# Binding a strand edge on galactose-1-phosphate uridylyltransferase

This site on galactose-1-phosphate uridylyltransferase poses a problem of mixed chemistry. A strand offers backbone hydrogen bonds, while the adjoining helix and loops present aliphatic, aromatic and charged side chains. A binder must displace water from this surface without leaving polar groups buried and unpaired. All structures and binding outcomes here are computed rather than measured.

Target sequence: MALGDIRKVIDIWIEQVLELEKQYRWVQIFENKGEIMGCSNPHPHGQIWASNFLPHEIAQEDECQKQYLKRHRRVLLEDYAEQEIEQAVRVVAQNDSWLVVVPFWALWPFETLLLPRRPVKTLPGLQEKEKSDLAEILKNLLTRYDNLFGISFPYSMGWHAAPAGSDQGHWQLHAHFYPPLLRSATVKKFMVGYEMLAEPQRDLTPELAAERLRNSPDVFAV

Starting minibinder, 66 residues: LPKDSPEYKRRERQRAILRALREEPKGEPLEPIRVLRVTDVGILLVQRKMRDADGEEMAHVLIFQL

Co-folded model of the target and the binder:
């Protein structure tokens, strides 16, 4: 997918957040890629759900970020990004505007977290250069995934942003990528559902996963 | 028709779009399905509005590559 096409999808995401936040408190952008993730669509660019309640996971993130701001007078995911940049051991890729890491709490083998490098609460808060840099780092990450096992790499991804209509000061915009593949696991096939959500499994350290992704080509060879 | 051909992949995308549009909603529909956008690069944007089992109004936007 060309960078210009990725940029147009980003622009659509922002347009839809602006429109939907007029009526809905929570706007969830997500994508399921690959048949293993239950997607029957060969080329989906995702879905957006909007609601006036916060999903359980979002309510927990909201409270955790709020408590961190209260205790430390800092935004949790801003501090986390600074720590990961300094340590460098879990960084997969970065550019002027964005950082991709395998988070130290990762539950999926090649789970990644995409973070802005400045305070940003929602997708509409991005500047023009940051939207272009987002398209670039998304292409970079997705190419590294495809080269990891030499196949079209399946994943679920989603954006988490500050909910509309309430205090946003504790939030930092971020995206999660949850790929299911665990080809080195001798006792597991591709895992979905309860086992991956209820019982954490760590066959690969976040540092090794980041190293493998960092060493995975970010362009396809001829 | 070869499964790797551009024509087969285009037909698969069309079939997937039709399945998604025919798929029974997870809630009670509040209005007819709306086509919000068709871009010159082949991006189709479709909106549904529905009421879930708890009575909450929701919006669902599907983004397709044509």
């Amino acid at each position: 997918m060309a960078l210009g096409d990725i940029r147009k999808v980003i622009d659509i995401w922002i347009e839809q957040v602006l429109e939907l936040e007029k009526q809905y408190r929570w706007v969830q952008i997500f994508e399921n890629k690959g048949e293993i993730m239950g997607c029957s669509n060969p080329h989906p660019h995702g879905q957006i759900w909007a609601s006036n309640f916060l999903p359980h996971e979002i309510a927990q993130e909201d409270e955790c970020q709020k408590q961190y701001l209260k205790r430390h007078r800092r935004v949790l995911l801003e501090d986390y990004a600074e720590q990961e940049i300094e340590q460098a051991v879990r960084v997969v890729a970065q550019n002027d505007s964005w950082l991709v890491v395998v988070p130290f709490w990762a539950l999926w083998p090649f789970e990644t977290l995409l973070l802005p490098r400045r305070p940003v609460k929602t997708l509409p808060g991005l500047q023009e250069k940051e939207k272009s840099d987002l398209a670039e780092i998304l292409k970079n990450l997705l190419t590294r995934y495809d080269n990891l096992f030499g196949i079209s790499f399946p994943y679920s991804m989603g954006w988490h942003a500050a909910p509309a209509g309430s205090d946003q000061g504790h939030w930092q915009l971020h995206a999660h990528f949850y790929p299911p593949l665990l080809r080195s696991a001798t006792v597991k096939k591709f895992m979905v559902g309860y086992e991956m959500l209820a019982e954490p499994q760590r066959d690969l350290t976040p540092e090794l996963a980041a190293e493998r992704l960092r060493n995975s080509p970010d362009v396809f060879a001829v | 028709l070869p499964k790797d051909s551009p024509e087969y992949k285009r037909r698969e995308r069309q079939r997937a779009i039709l399945r998604a549009l025919r798929e029974e909603p997870k809630g009670e529909p509040l209005e007819p399905i709306r086509v919000l956008r068709v871009t010159d690069v082949g991006i189709l944007l479709v909106q549904r509005k529905m009421r879930d089992a708890d009575g909450e109004e929701m919006a669902h936007v599907l983004i397709f590559q044509l």

The binder's third strand pairs with the target's strand between H45 and A50, and its first two strands reach the target's helix. Each variant is compared with the parent, meaning the best design so far.

## The helix face and the paired strands

With V41→K/L45→K, the predicted affinity of the binder for the target falls. In the parent, loop residue V41 rests against target K8, and second-strand L45 against target I12 and Q16. The variant has no reliable modelled pose, but lysines plausibly suit neither a positive neighbor nor a nonpolar one. The parent stays.

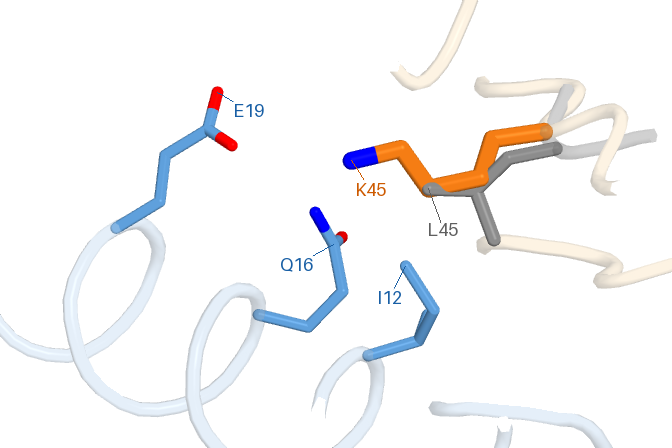
Binder L45→K near target I12, Q16 and E19, with the old side chain gray, the new one orange and target residues blue. The close-ups each come from a single predicted structure, whose polar contacts are dashed; the discussion ignores those that don't recur across predictions.

The A59→K/V61→T variant, modelled with the target, is seemingly a weaker binder and is dropped. The parent's A59 and V61 make backbone hydrogen bonds to target A50 and I48, and A59 also touches target Y24. The variant cannot be placed with confidence; added bulk or polarity may disturb the strand pairing.

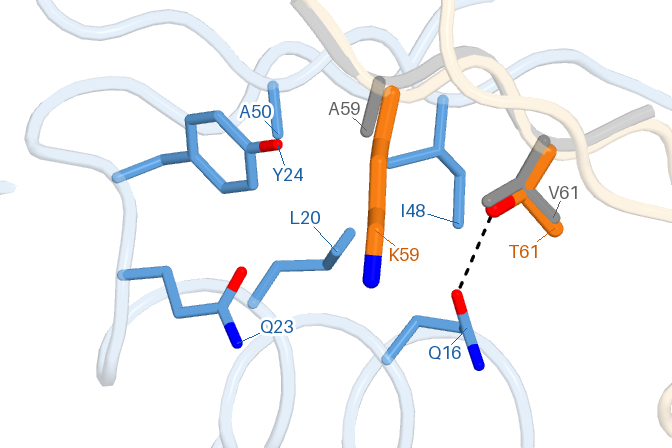
Binder A59→K/V61→T near target Y24, I48 and A50.

If R37→K/M50→F is engineered into this binder, the target is predicted to find it a tighter partner. First-strand position 37 keeps its salt bridge to target E15, and second-strand position 50 still lies against target W49. A phenyl ring may suit that indole better than methionine does, although neither replacement is tested alone. Binder E57 loses a hydrogen bond to target Y24. Both replacements are carried forward.

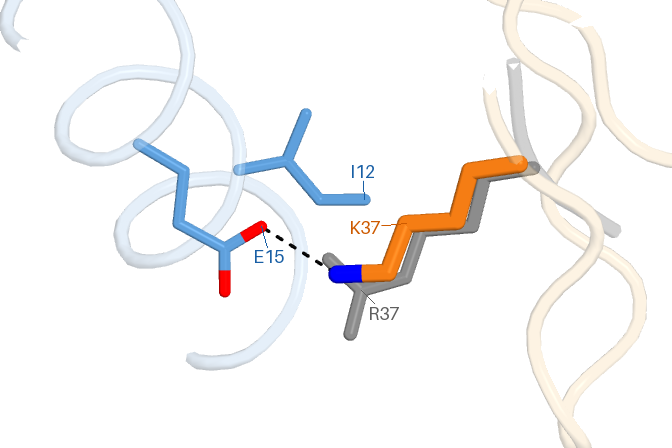
Binder R37→K near target I12 and E15.

With E57→R/H60→Y, predicted affinity falls, and the parent stands. On the third strand, position 57 only grazes the target with either side chain. Tyrosine at 60 still contacts target W49 but lacks histidine's hydrogen bonds to Q47 and W49, while binder I63 loses its packing against target H45. The contacts do not settle which replacement is responsible.

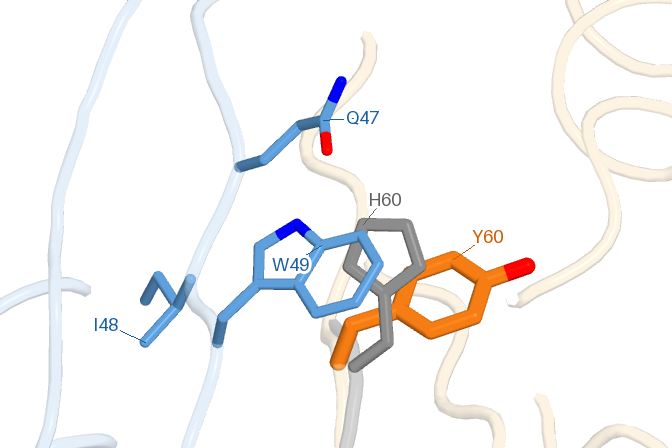
Binder H60→Y near target Q47, I48 and W49.

In the modelled complex, the V41→Y/I63→R variant appears to bind more strongly, and it becomes the parent. Tyrosine, like valine, leans on target K8. Third-strand position 63 trades packing against target H45 and I48 for contact with V9 and a salt bridge to E31. Arginine's long, charged side chain may suit this mixed surface, but either replacement could supply the gain.

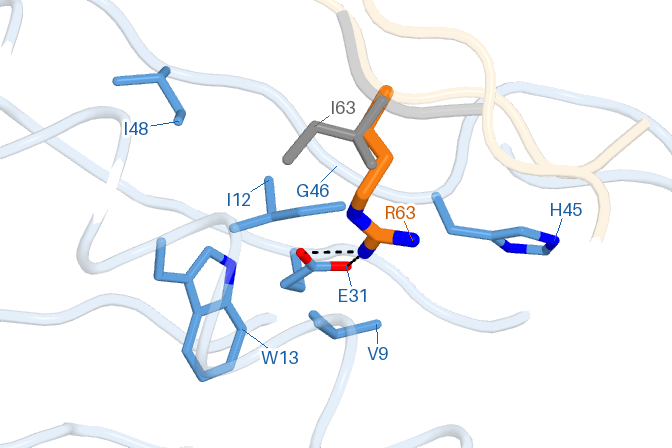
Binder I63→R near target V9, E31, H45 and I48.

If I43→K is introduced, the target is expected to find the binder a far looser partner. The parent's second-strand I43 sits against target I12, whereas the variant yields no dependable pose. The likely cost is forcing a charge onto a nonpolar patch. Isoleucine is retained.

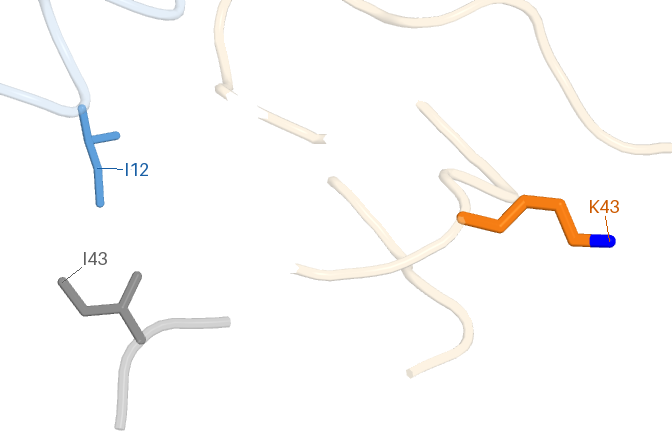
Binder I43→K, laid onto the parent's pose, near target I12.

With H60→W/R63→N, computed affinity stays about where it was, and the parent is kept. Tryptophan preserves a hydrogen bond to target Q47 and contact with W49. Asparagine gives up target V9 and the E31 salt bridge. New hydrogen bonds from binder A16 and E23 to target N41 and H45, respectively, may compensate.

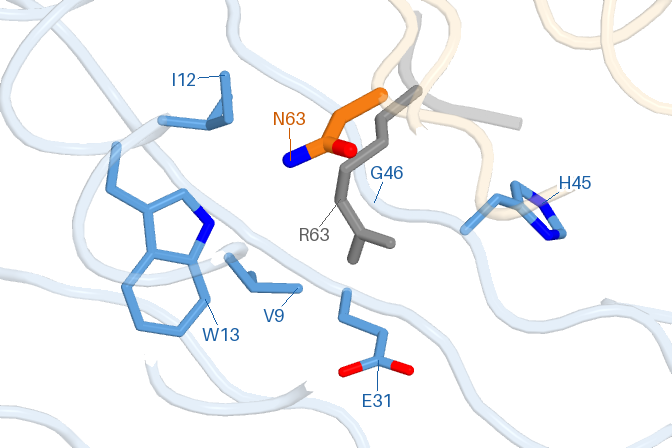
Binder R63→N near target V9, E31, H45 and G46.

The K37→N/E57→Y variant is, as modelled, a far weaker binder and is set aside. Asparagine cannot supply lysine's salt bridge to target E15, and tyrosine adds bulk where glutamate only brushes target Q23, Y24 and N52. Either could matter, and there is no trustworthy pose to distinguish them.

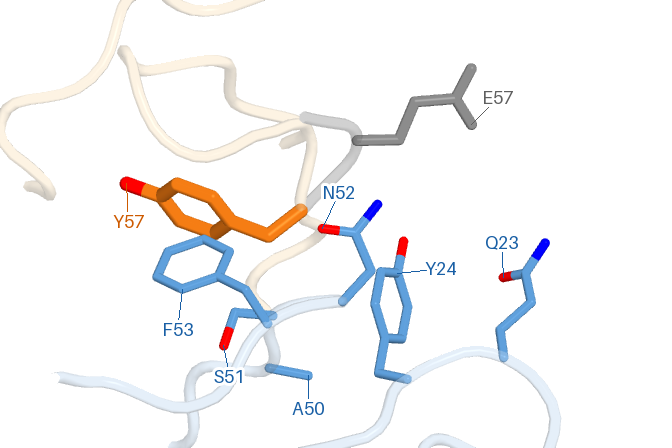
Binder E57→Y near target Q23, Y24 and N52.

## The loops around the sheet

If K26→I is built in, the target is predicted to find the binder a far tighter partner. Lysine in this binder loop makes no lasting target contact, but isoleucine settles against target W49. Binder I17 and F64 also gain contacts with target P42 and H43, respectively. The benefit may come from new packing or from removing the lysine. This variant becomes the parent.

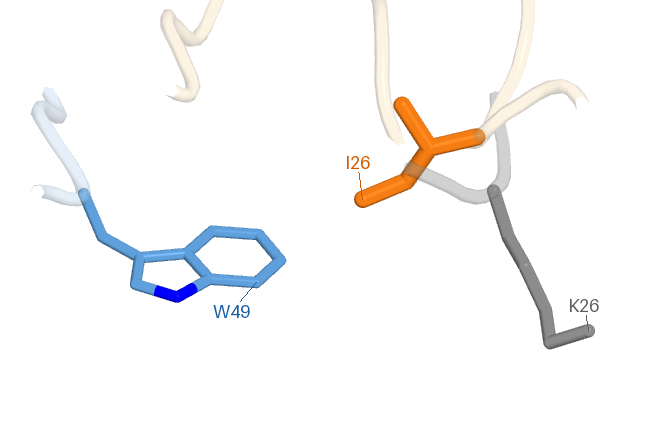
Binder K26→I near target W49.

With Y41→D/L45→M, predicted affinity is essentially unchanged, and neither replacement is kept. Aspartate exchanges packing against target K8 for a salt bridge to it, perhaps offset by repulsion from target D5. Methionine covers target I12 and Q16 as leucine does.

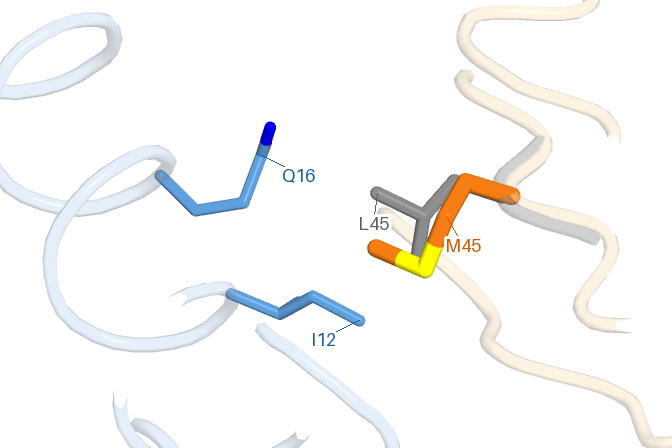
Binder L45→M near target I12 and Q16.

The Y41→R/F64→N variant, modelled with the target, seems a far weaker binder and is discarded. Arginine pairs with target D5 but approaches the like charge of K8. Third-strand F64 covers target P42, H43 and P44, whereas asparagine scarcely reaches H45, and binder I17 and L62 lose contacts too. Uncovering this proline-rich loop plausibly contributes, although the arginine may share the blame.

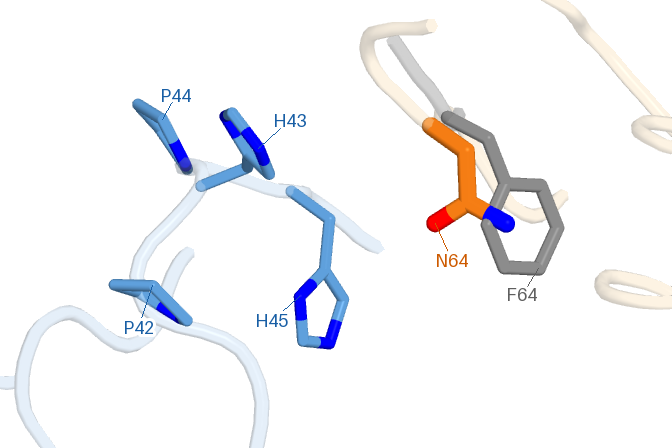
Binder F64→N near target P42, H43, P44 and H45.

If Y41→D/A59→V is engineered in, the target is expected to find a largely unchanged partner. Aspartate again meets both attraction from target K8 and repulsion from D5. Valine keeps alanine's contacts and also reaches target L20, with no evident net benefit. The parent remains.

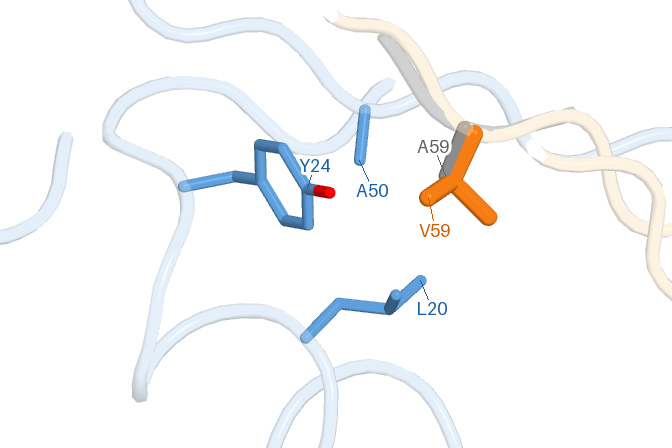
Binder A59→V near target L20, Y24 and A50.

## Side chains along the third strand

With M58→Y/H60→V, computed affinity holds roughly steady, so the parent stays. Tyrosine adds target W49 to methionine's contacts with S51 and F53. Valine still touches target W49 but cannot make histidine's hydrogen bond to Q47. The effects may be small or may cancel.

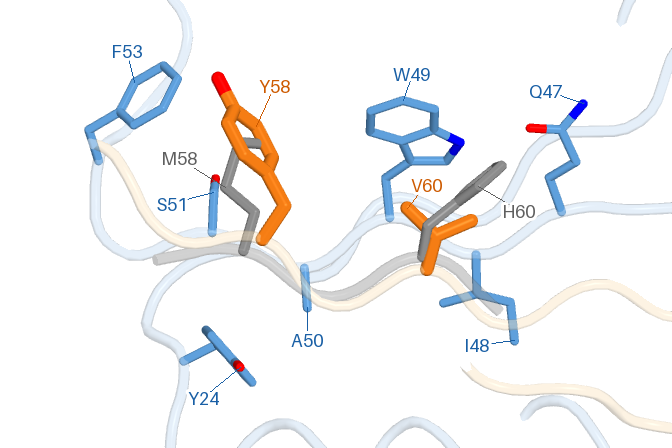
Binder M58→Y/H60→V near target Q47, W49, S51 and F53.

The modelled R63→E/F64→Y variant is seemingly a weaker binder and is not kept. Glutamate preserves the backbone pairing and adds a hydrogen bond to target H45, but loses V9 and the salt bridge to E31, whose charge it shares. Tyrosine retains target H43 and P44 but not P42, and binder I43 loses contact with target I12. Both charge and packing may contribute.

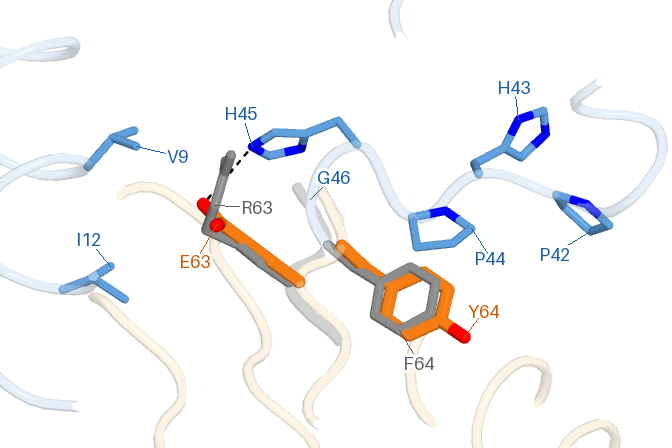
Binder R63→E/F64→Y near target V9, I12 and P42 through G46.

If M58→L/Q65→L is introduced, the target is predicted to find much the same partner. Leucine at 58 keeps target S51 and F53, while leucine at 65 stays against target H45 and gains a backbone hydrogen bond to it. Similar coverage probably explains the tie, and the parent is retained.

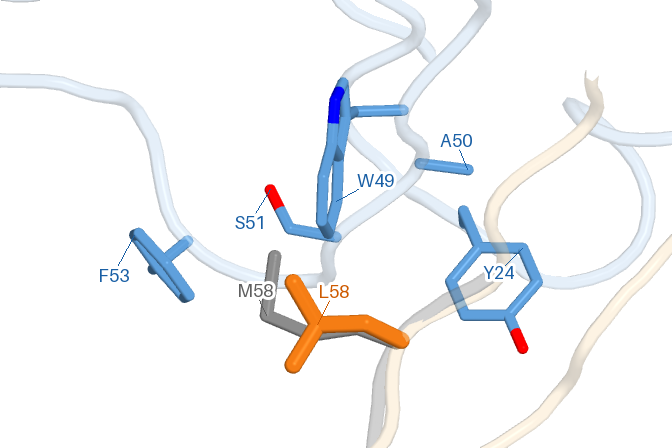
Binder M58→L near target S51 and F53.

With H60→N, predicted affinity stays about level. Asparagine keeps the contact with target W49 but loses the hydrogen bond to Q47, so this single replacement suggests that the bond contributes little. The parent keeps its histidine.

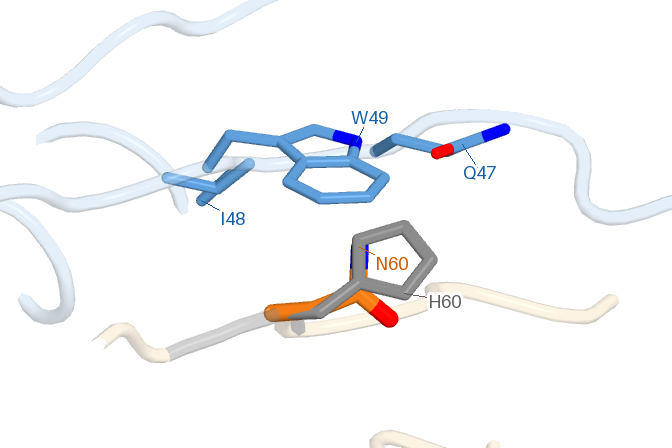
Binder H60→N near target Q47, I48 and W49.

The I26→E/H60→V variant, modelled in the complex, is seemingly no different as a binder and is not adopted. Valine again keeps target W49 and gives up Q47. Glutamate at 26 only skims target W49, which suggests that the earlier gain owes more to removing lysine than to isoleucine's packing.

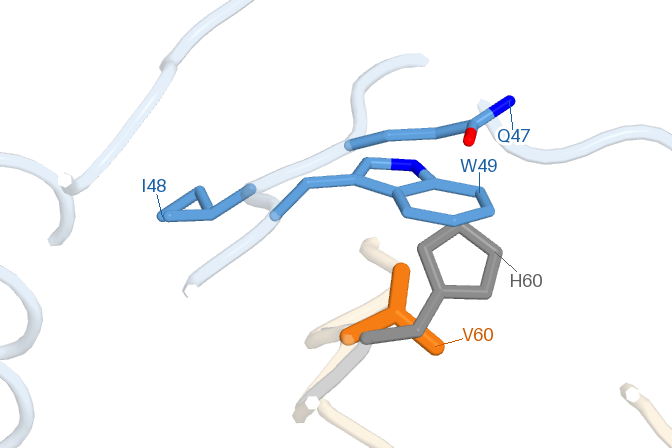
Binder H60→V near target Q47, I48 and W49.

## The whole interface

The best design carries K26→I/R37→K/V41→Y/M50→F/I63→R. Its interface is modelled with confidence, and it is predicted to bind far better than the starting design.

Final sequence: LPKDSPEYKRRERQRAILRALREEPIGEPLEPIRVLKVTDYGILLVQRKFRDADGEEMAHVLRFQL

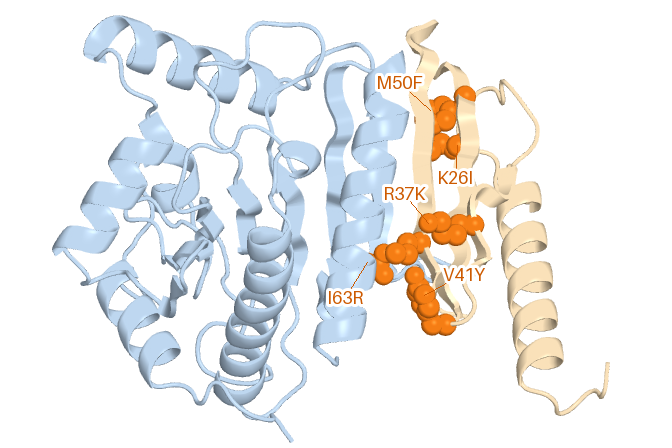
The final complex, with the target pale blue, the binder pale orange and side chains that differ from the start as orange spheres.

The predictions favor a binder whose backbone at 59, 61 and 63 pairs with the target's strand, flanked by nonpolar packing. Hydrophobic side chains at binder 43 and 45 cover target I12, with the clearest evidence at 43, and phenylalanine at 64 covers the target loop from P42 to P44. Paired replacements also support phenylalanine at 50 against target W49 and positive residues at 37 and 63 facing target E15 and E31, although the E31 bridge is dispensable in one variant.

Binder 58 accepts methionine, leucine or tyrosine, 60 accepts several side chains that touch target W49, and 41 accepts tyrosine or aspartate. The predictions most directly disfavor lysine at 43 and 26. Less certainly, because these changes come in pairs, they disfavor positive charge at 41, 45, 57 or 59, asparagine at 37 or 64, tyrosine at 57, 60 or 64, threonine at 61 and glutamate at 63.